A binder for this site on acyl carrier protein from Streptomyces faced a mixed chemical problem: helices and loops on which acidic and basic side chains lay right beside hydrophobic ones. Covering a hydrophobic group is usually favorable, but covering a charge costs energy unless a partner replaces the water it loses.

The target's sequence was: MSQKAVTLSSDEILARVRVIVAEELELEDEPAAVDPSARFVEDFDADSLALIQILARIDKELTISVPVEEAENLVDLRTLADHVIALAGAERV

The starting binder was this nanobody: QLQLVESGGGLVQAGGSMRLSCAASRNIFGIVVGWHRQAPGKQRELVAKILGSRTDYADSVKGRFTISRDNTKNTVYLQMNSLKVEDTAVYYCAADSYIDDETYWGQGTQVTVSS

Backbone model:
């Protein structure tokens, strides 16, 4: 295995973000079935610790750093996943 | 689907200022939103882009143009100061979404800078 700039495709990033969200929010749904428009706080009762843990795992597992001050705007899976994927493109360029 | 509507263009004298707005039909925080322009007989060029709070500018507009956002209105702005005749163009808002597999474009707004 080449050390280490693990370059994930956008599809791989999306799949990993879905798993992280489902696990940290303790969702009953399979990760692939999570509604991307359902709101973390309003629909899944997420608290601020869970949102911070989601961003921390994304940083740790994907090496994509999302500033914590952006968390309030990352309100659903669609917004979070698009943002992480866009940041991944920006960091590699 | 995402709809983008530009507004704020018009006629302005050189040295003047103008603000363009790009109103989105849904939350666009997580995607790259850009302002592009196309002058007659020229290729469309990126002018400024924003992702979250991160901004970037074409060299030709640095220091004169500012891209910003109001997340409560799903709106991205382009503040254009110290306008020059060569800034005359149709200005387009564009947004890229991976989940939608789509680049969305507005219909454009004309900016005309007269001397």
């Amino acid at each position: 295995m080449s050390q280490k700039a693990v370059t994930l495709s956008s599809d791989e990033i999306l799949a990993r973000v879905r798993v992280i969200v489902a696990e940290e929010l303790e969702l009953e749904d399979e990760p692939a079935a999570v509604d991307p428009s359902a709101r973390f706080v309003e629909d899944f009762d997420a608290d601020s610790l869970a949102l911070i843990q989601i961003l921390a795992r994304i940083d740790k597992e994907l090496t994509i750093s999302v500033p914590v001050e952006e968390a309030e705007n990352l309100v659903d899976l669609r917004t979070l996943a698009d943002h992480v994927i866009a940041l991944a493109g920006a960091e590699r360029v | 689907q995402l709809q983008l509507v530009e507004s704020g263009g018009g006629l302005v004298q050189a040295g003047g200022s103008m603000r363009l707005s790009c109103a989105a039909s849904r939350n666009i925080f997580g995607i790259v939103v850009g302002w592009h322009r196309q002058a007659p007989g020229k290729q469309r060029e990126l002018v400024a882009k924003i992702l979250g709070s991160r901004t970037d500018y074409a060299d030709s507009v640095k220091g004169r143009f500012t891209i910003s956002r109001d997340n409560t209105k799903n709106t991205v702005y382009l503040q254009m100061n110290s306008l020059k005749v060569e800034d005359t163009a149709v200005y387009y808002c564009a947004a890229d979404s991976y989940i939608d597999d789509e680049t969305y474009w507005g219909q454009g707004t004309q900016v005309t800078v007269s001397s």

Numbering ran sequentially along each chain, with no antibody scheme. All structures were computed, and every outcome came from comparing predicted interfaces, with nothing measured.

At the start, the binder's CDR1 loop lay against target E70, N73, L74 and H83. CDR2 met target E70, H83, A86 and L87, while CDR3 reached target S10, R78, D82 and I85. This design served as the current lead until a step improved on it.

The first step swapped L to V at position 51 and Y to F at position 98. In CDR2, L51 had rested on target H83, A86 and L87. In CDR3, Y98 had touched target S10 and I85 and hydrogen-bonded to D11, with its backbone bonded to D82. The result was a predicted loss. V51 reached only target A86, and F98 gave up S10 and D11, so either the shorter side chain or the missing hydroxyl could have contributed.

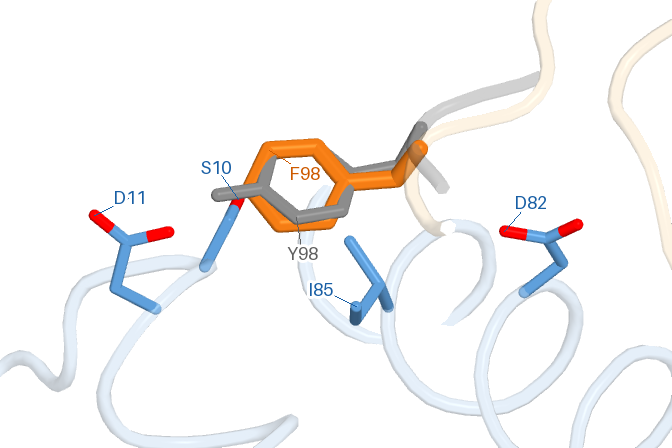
Y to F at position 98, with the old side chain gray, the new one orange and target S10, D11, D82 and I85 blue. Here and below, any dashes link polar atoms that lie close in one sampled model; the text follows the consensus of the predictions, so the two can differ.

The next step paired the same Y to F at position 98 with V to P at position 32, a CDR1 residue that had grazed target A86. Predicted stability was essentially unchanged, and the lead stayed. P32 settled against target A86, and F98 met I85, A86, A90 and R92. The tyrosine hydroxyl seemed dispensable, at least in this company.

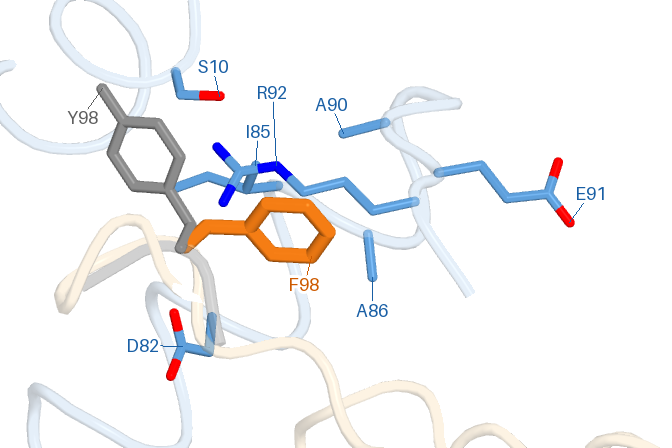
Y to F at position 98, with target D82, I85, A86, A90 and R92.

Then came G to K at position 52 and R to M at position 54, both in CDR2. G52 had brushed target E70 and H83, while R54 had formed a salt bridge with E70 and leaned on L87. The predicted loss was large. The binder could not be placed reliably, so no new contacts could be read. Crowding at the glycine site and removal of the charge pair were both plausible causes.

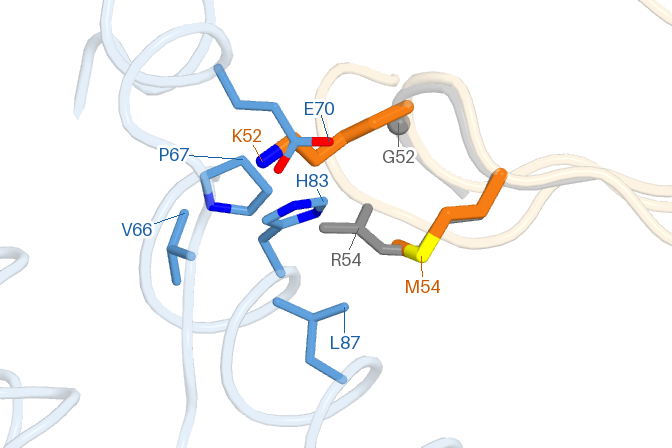
G to K at position 52 and R to M at position 54, overlaid on the earlier pose beside target E70, H83 and L87.

Another step combined F to Y at position 29, Y to E at position 98 and I to V at position 99. In CDR1, F29 had nestled among target E70, N73, L74 and H83. Binder Y98 had lain by target S10, D11 and I85, and its neighbor I99 against target R78 and D82. Neither a gain nor a loss was predicted, and the swaps were left behind. Y29 hydrogen-bonded to target E70 and E98 to target S10, while V99 touched A81 and D82. The new bonds may have offset lost ones, such as those to target D11.

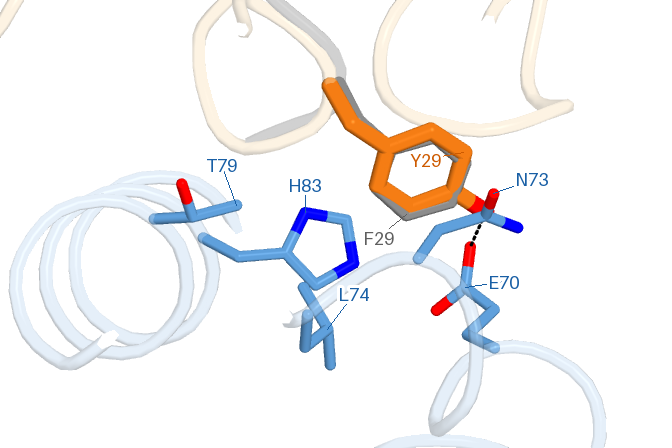
F to Y at position 29, with target E70, N73, L74 and H83.

Next were F to R at position 29 and I to D at position 99, replacing the ring on target L74 and the aliphatic group on R78 and D82. These were predicted to destabilize the complex severely. No trustworthy pose emerged. Both swaps put charge where hydrophobic packing had been, and the aspartate may also have repelled target D82.

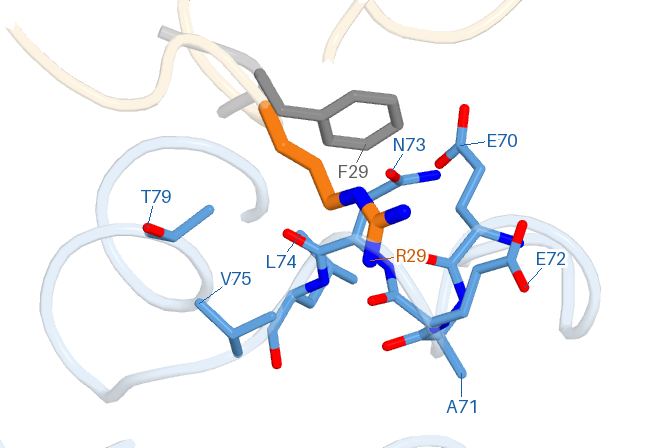
F to R at position 29, overlaid on the earlier pose beside target E70, N73 and L74.

L to V at position 51 then returned, with R to F at position 54. The old residues had covered target H83, A86 and L87 and paired with E70. A large predicted loss followed. V51 held only target A86, and F54 kept L87 but could form no salt bridge, suggesting that CDR2 had lost both useful packing and a useful charge.

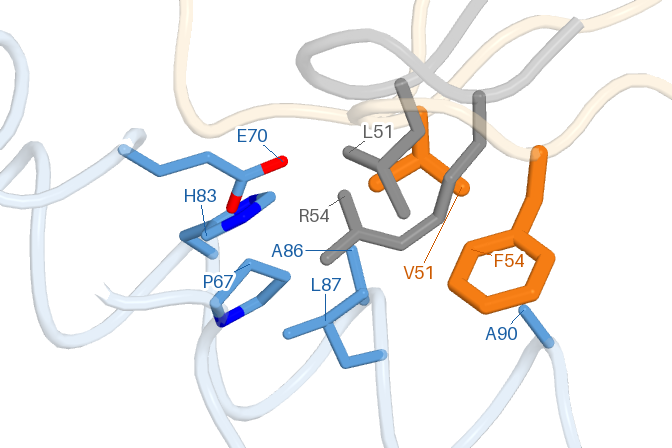
L to V at position 51 and R to F at position 54, with target E70, H83, A86 and L87.

In CDR1, the next swaps were R to D at position 26 and V to S at position 32. R26 had sat near the like charge of target R78, and V32 at the edge of A86. The pair was predicted to destabilize the complex. Reversing the charge produced no new pairing, as neither new residue held a lasting contact. Binder R54 also lost its salt bridge to target E70, which new hydrogen bonds from binder S53 perhaps failed to replace.

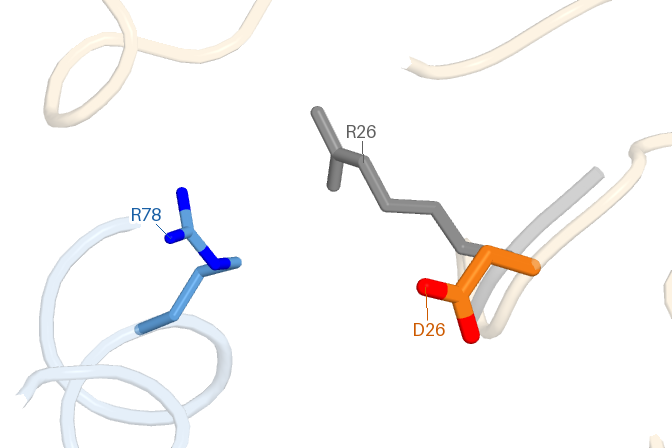
R to D at position 26, with target R78.

The following step made I to A at position 31, in CDR1, and I to F at position 99. Both isoleucines had pressed against target D82, and I99 against R78 too. This brought a predicted gain and became the current lead. A31 scarcely reached target D82, while F99 extended to L14 and P36, keeping R78 and the backbone bond to D82. The added hydrophobic contact may have helped, as may having less hydrocarbon against an acid.

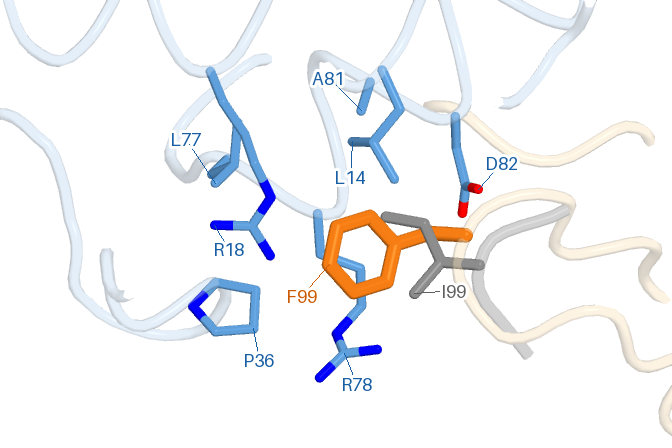
I to F at position 99, with target L14, P36, R78 and D82.

On that lead came N to Y at position 27 and G to N at position 30, both in CDR1. N27 had hydrogen-bonded to the backbone of target N73, and G30 had joined H83 backbone to backbone. Predicted stability fell sharply. Y27 engaged target N73, and N30 added T79 and D82, but binder F29 came away from target E70, N73 and L74. The larger residues probably reshaped the loop at that ring's expense.

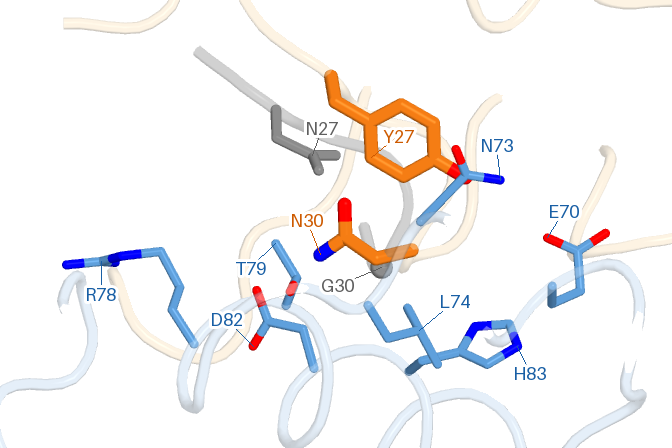
N to Y at position 27 and G to N at position 30, with target N73, T79, D82 and H83.

Next, V to L at position 32 accompanied L to V at position 51. V32 had only skimmed target A86, whereas L51 had spanned H83, A86 and L87. The outcome was a predicted loss. L32 reached target V93, but V51 let go of H83, and the new contact apparently did not compensate.

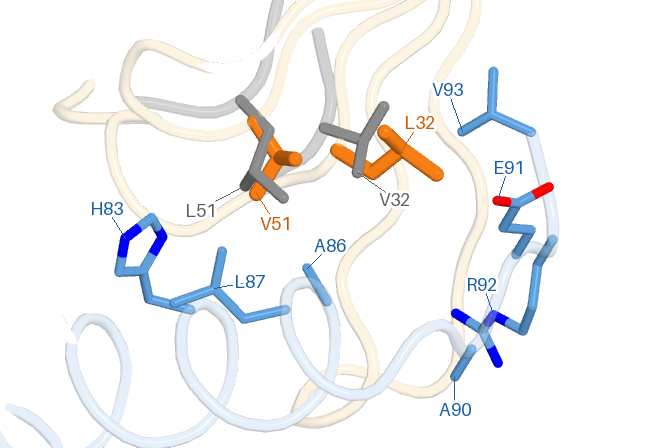
V to L at position 32 and L to V at position 51, with target H83, A86, L87 and V93.

Back in CDR3, a step made Y to F at position 98 and F to I at position 99. In this lead, Y98 had touched target I85 and A86, and F99 had touched L14, P36 and R78. The swaps were predicted to stabilize the complex, and both were carried forward. F98 now met target I85, A90, E91 and R92, while the restored I99 kept the ring's partners and added L77. Closer engagement of the target's C-terminal tail was a possible reason, though neither swap was tested alone.

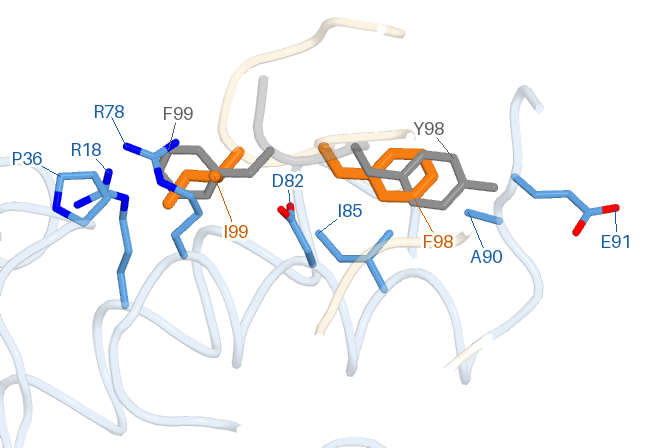
Y to F at position 98 and F to I at position 99, with target P36, R78, I85, A90 and E91.

Then followed R to I at position 26 and, in CDR2, K to P at position 49. R26 had lain against target R78, and K49 had formed a salt bridge with E91. This gave a predicted loss. I26 still touched target R78, but P49 had no stable partner, and binder H36 and A94 slipped off target V93. A looser hold on the tail likely outweighed any relief of repulsion.

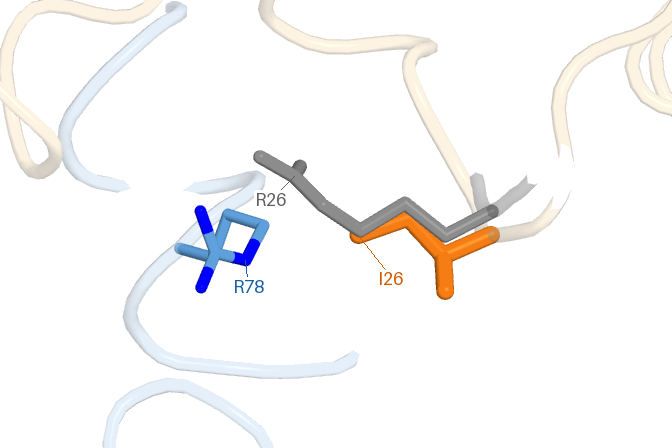
R to I at position 26, with target R78.

The next step made K to N at position 49 and D to L at position 96. K49 had paired with target E91, while D96, in CDR3, had hydrogen-bonded to the backbone of target R92 and V93. The complex was predicted to be less stable. Neither replacement stayed in contact with the target, and binder H36 and A94 again left target V93. Polar contacts appeared to help pin the tail in place.

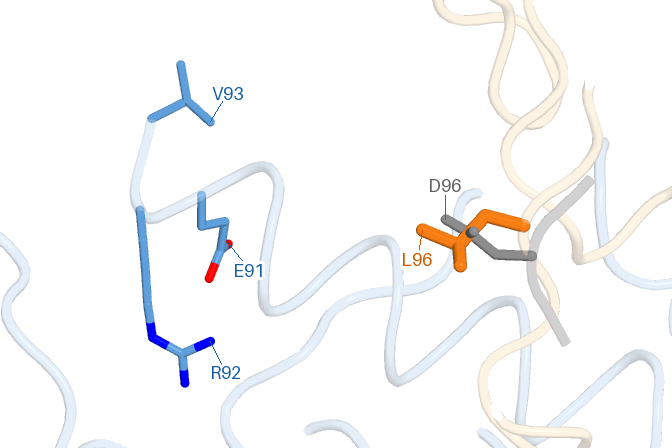
D to L at position 96, with target E91, R92 and V93.

Also in CDR3 came S to Q at position 97 and T to D at position 103. S97 had hydrogen-bonded to target D82, and T103 had lightly touched R92 and V93. Together they produced a predicted loss. Q97 kept a bond to target D82, while D103 found no consistent partner. Binder S53 lost its backbone bond to target E70, and binder F98 left target E91, but the contacts offered no clear cause.

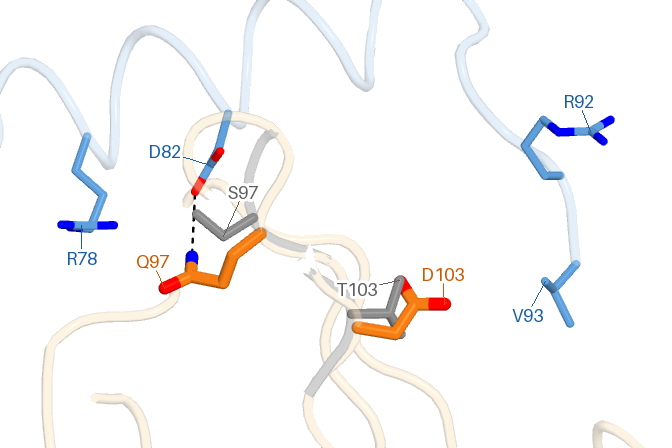
S to Q at position 97 and T to D at position 103, with target D82, R92 and V93.

One step altered all three loops: V to L at position 32, S to Y at position 53 and S to D at position 97. V32 had grazed target A86 and the tail, the backbone of S53 had bonded to target E70, and S97 to target D82. A predicted gain made this the current lead. L32 fitted against target E91 and V93. Y53 kept the backbone bond, lay across target E69 and E70, and hydrogen-bonded to N73. D97 formed a salt bridge with target R78. Together these apparently outweighed placing D97 near the like charge of target D82 and losing binder I99's backbone bond to that residue.

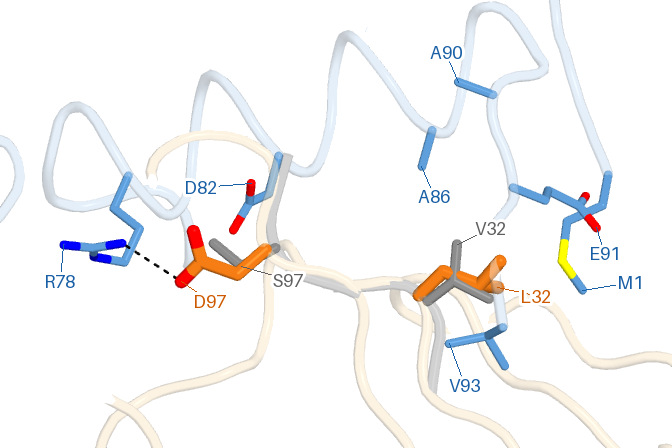
V to L at position 32 and S to D at position 97, with target R78, D82, E91 and V93.

From there came N to H at position 27 and D to I at position 96. N27 had been in faint contact with target N73, V75 and T79, while D96 had held the tail's backbone. A heavy loss was predicted. H27 bonded to the backbone of target N73 and touched V75 and T79, but I96 merely rested on R92, and binder F98 lost target A90 and R92. Isoleucine's side chain cannot accept hydrogen bonds, which probably loosened the tail.

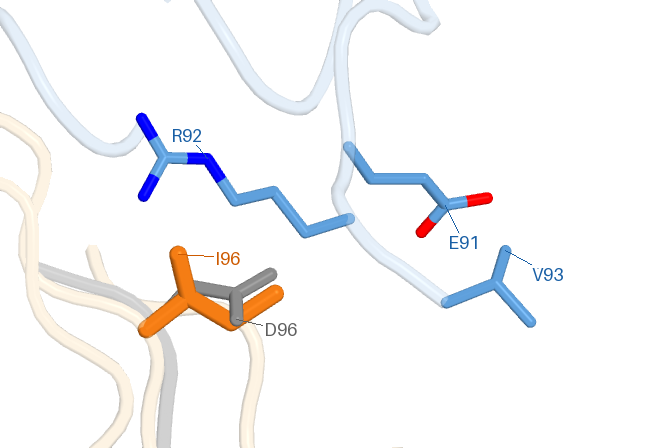
D to I at position 96, with target E91, R92 and V93.

Another step joined L to V at position 51, Y to T at position 53 and, in CDR3, E to V at position 102. L51 had contacted target M1, H83, A86 and L87, Y53 had engaged target E69, E70 and N73, and E102 had just reached target R92. The combination was predicted to destabilize the complex greatly. V51 retained only target A86, T53 bonded to E70 without the ring's packing, and V102 remained peripheral. Shrinking the CDR2 surface seemed the likeliest cause.

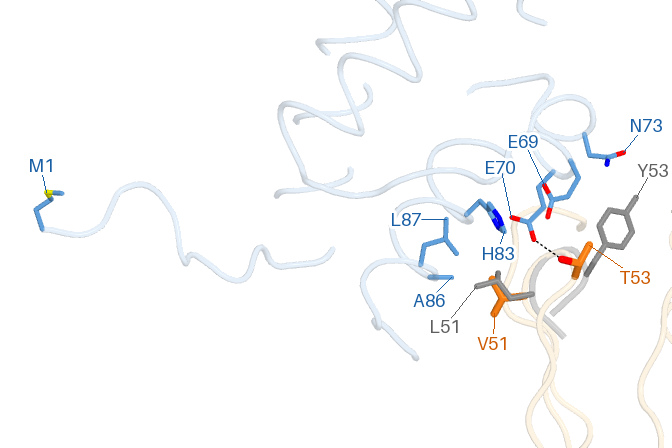
L to V at position 51 and Y to T at position 53, with target M1, E69, E70, N73, H83, A86 and L87.

The best design overall carried I to A at position 31, V to L at position 32, S to Y at position 53, S to D at position 97 and Y to F at position 98. It showed a large predicted gain over the start, with a confidently modelled interface.

Its sequence was: QLQLVESGGGLVQAGGSMRLSCAASRNIFGALVGWHRQAPGKQRELVAKILGYRTDYADSVKGRFTISRDNTKNTVYLQMNSLKVEDTAVYYCAADDFIDDETYWGQGTQVTVSS

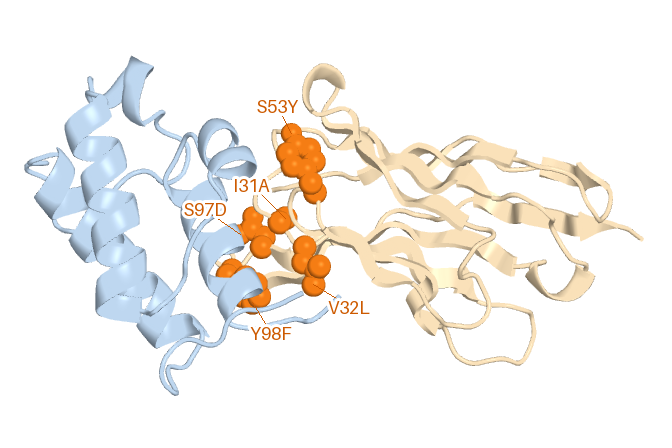
The whole final complex, with the target pale blue, the binder pale orange and side chains that differ from the start as orange spheres.

So what did this target want? The predictions favored sizeable hydrophobic and aromatic side chains across all three loops. Binder F29 sat on target E70, N73 and L74, binder L51 across target H83, A86 and L87, and binder Y53 over target E69 and E70. Binder L32 reached target V93, binder F98 covered target I85 and A90, and binder I99 met target L14 and P36.

Around that packing, they favored matched polar groups: binder R54 and K49 opposite target E70 and E91, binder D97 and D100 opposite target R78, and binder D101 opposite target R92. Binder D96 held the tail's backbone, and a small G30 bonded through its own backbone to target H83.

The predictions went against designs that shortened binder L51 to valine, removed the charges at 49, 54 or 96, enlarged the glycines at 30 or 52, or put charges at 29 and 99. Because swaps always came in groups, each of these remained an inference, firmest where it recurred, at positions 49, 51, 54 and 96.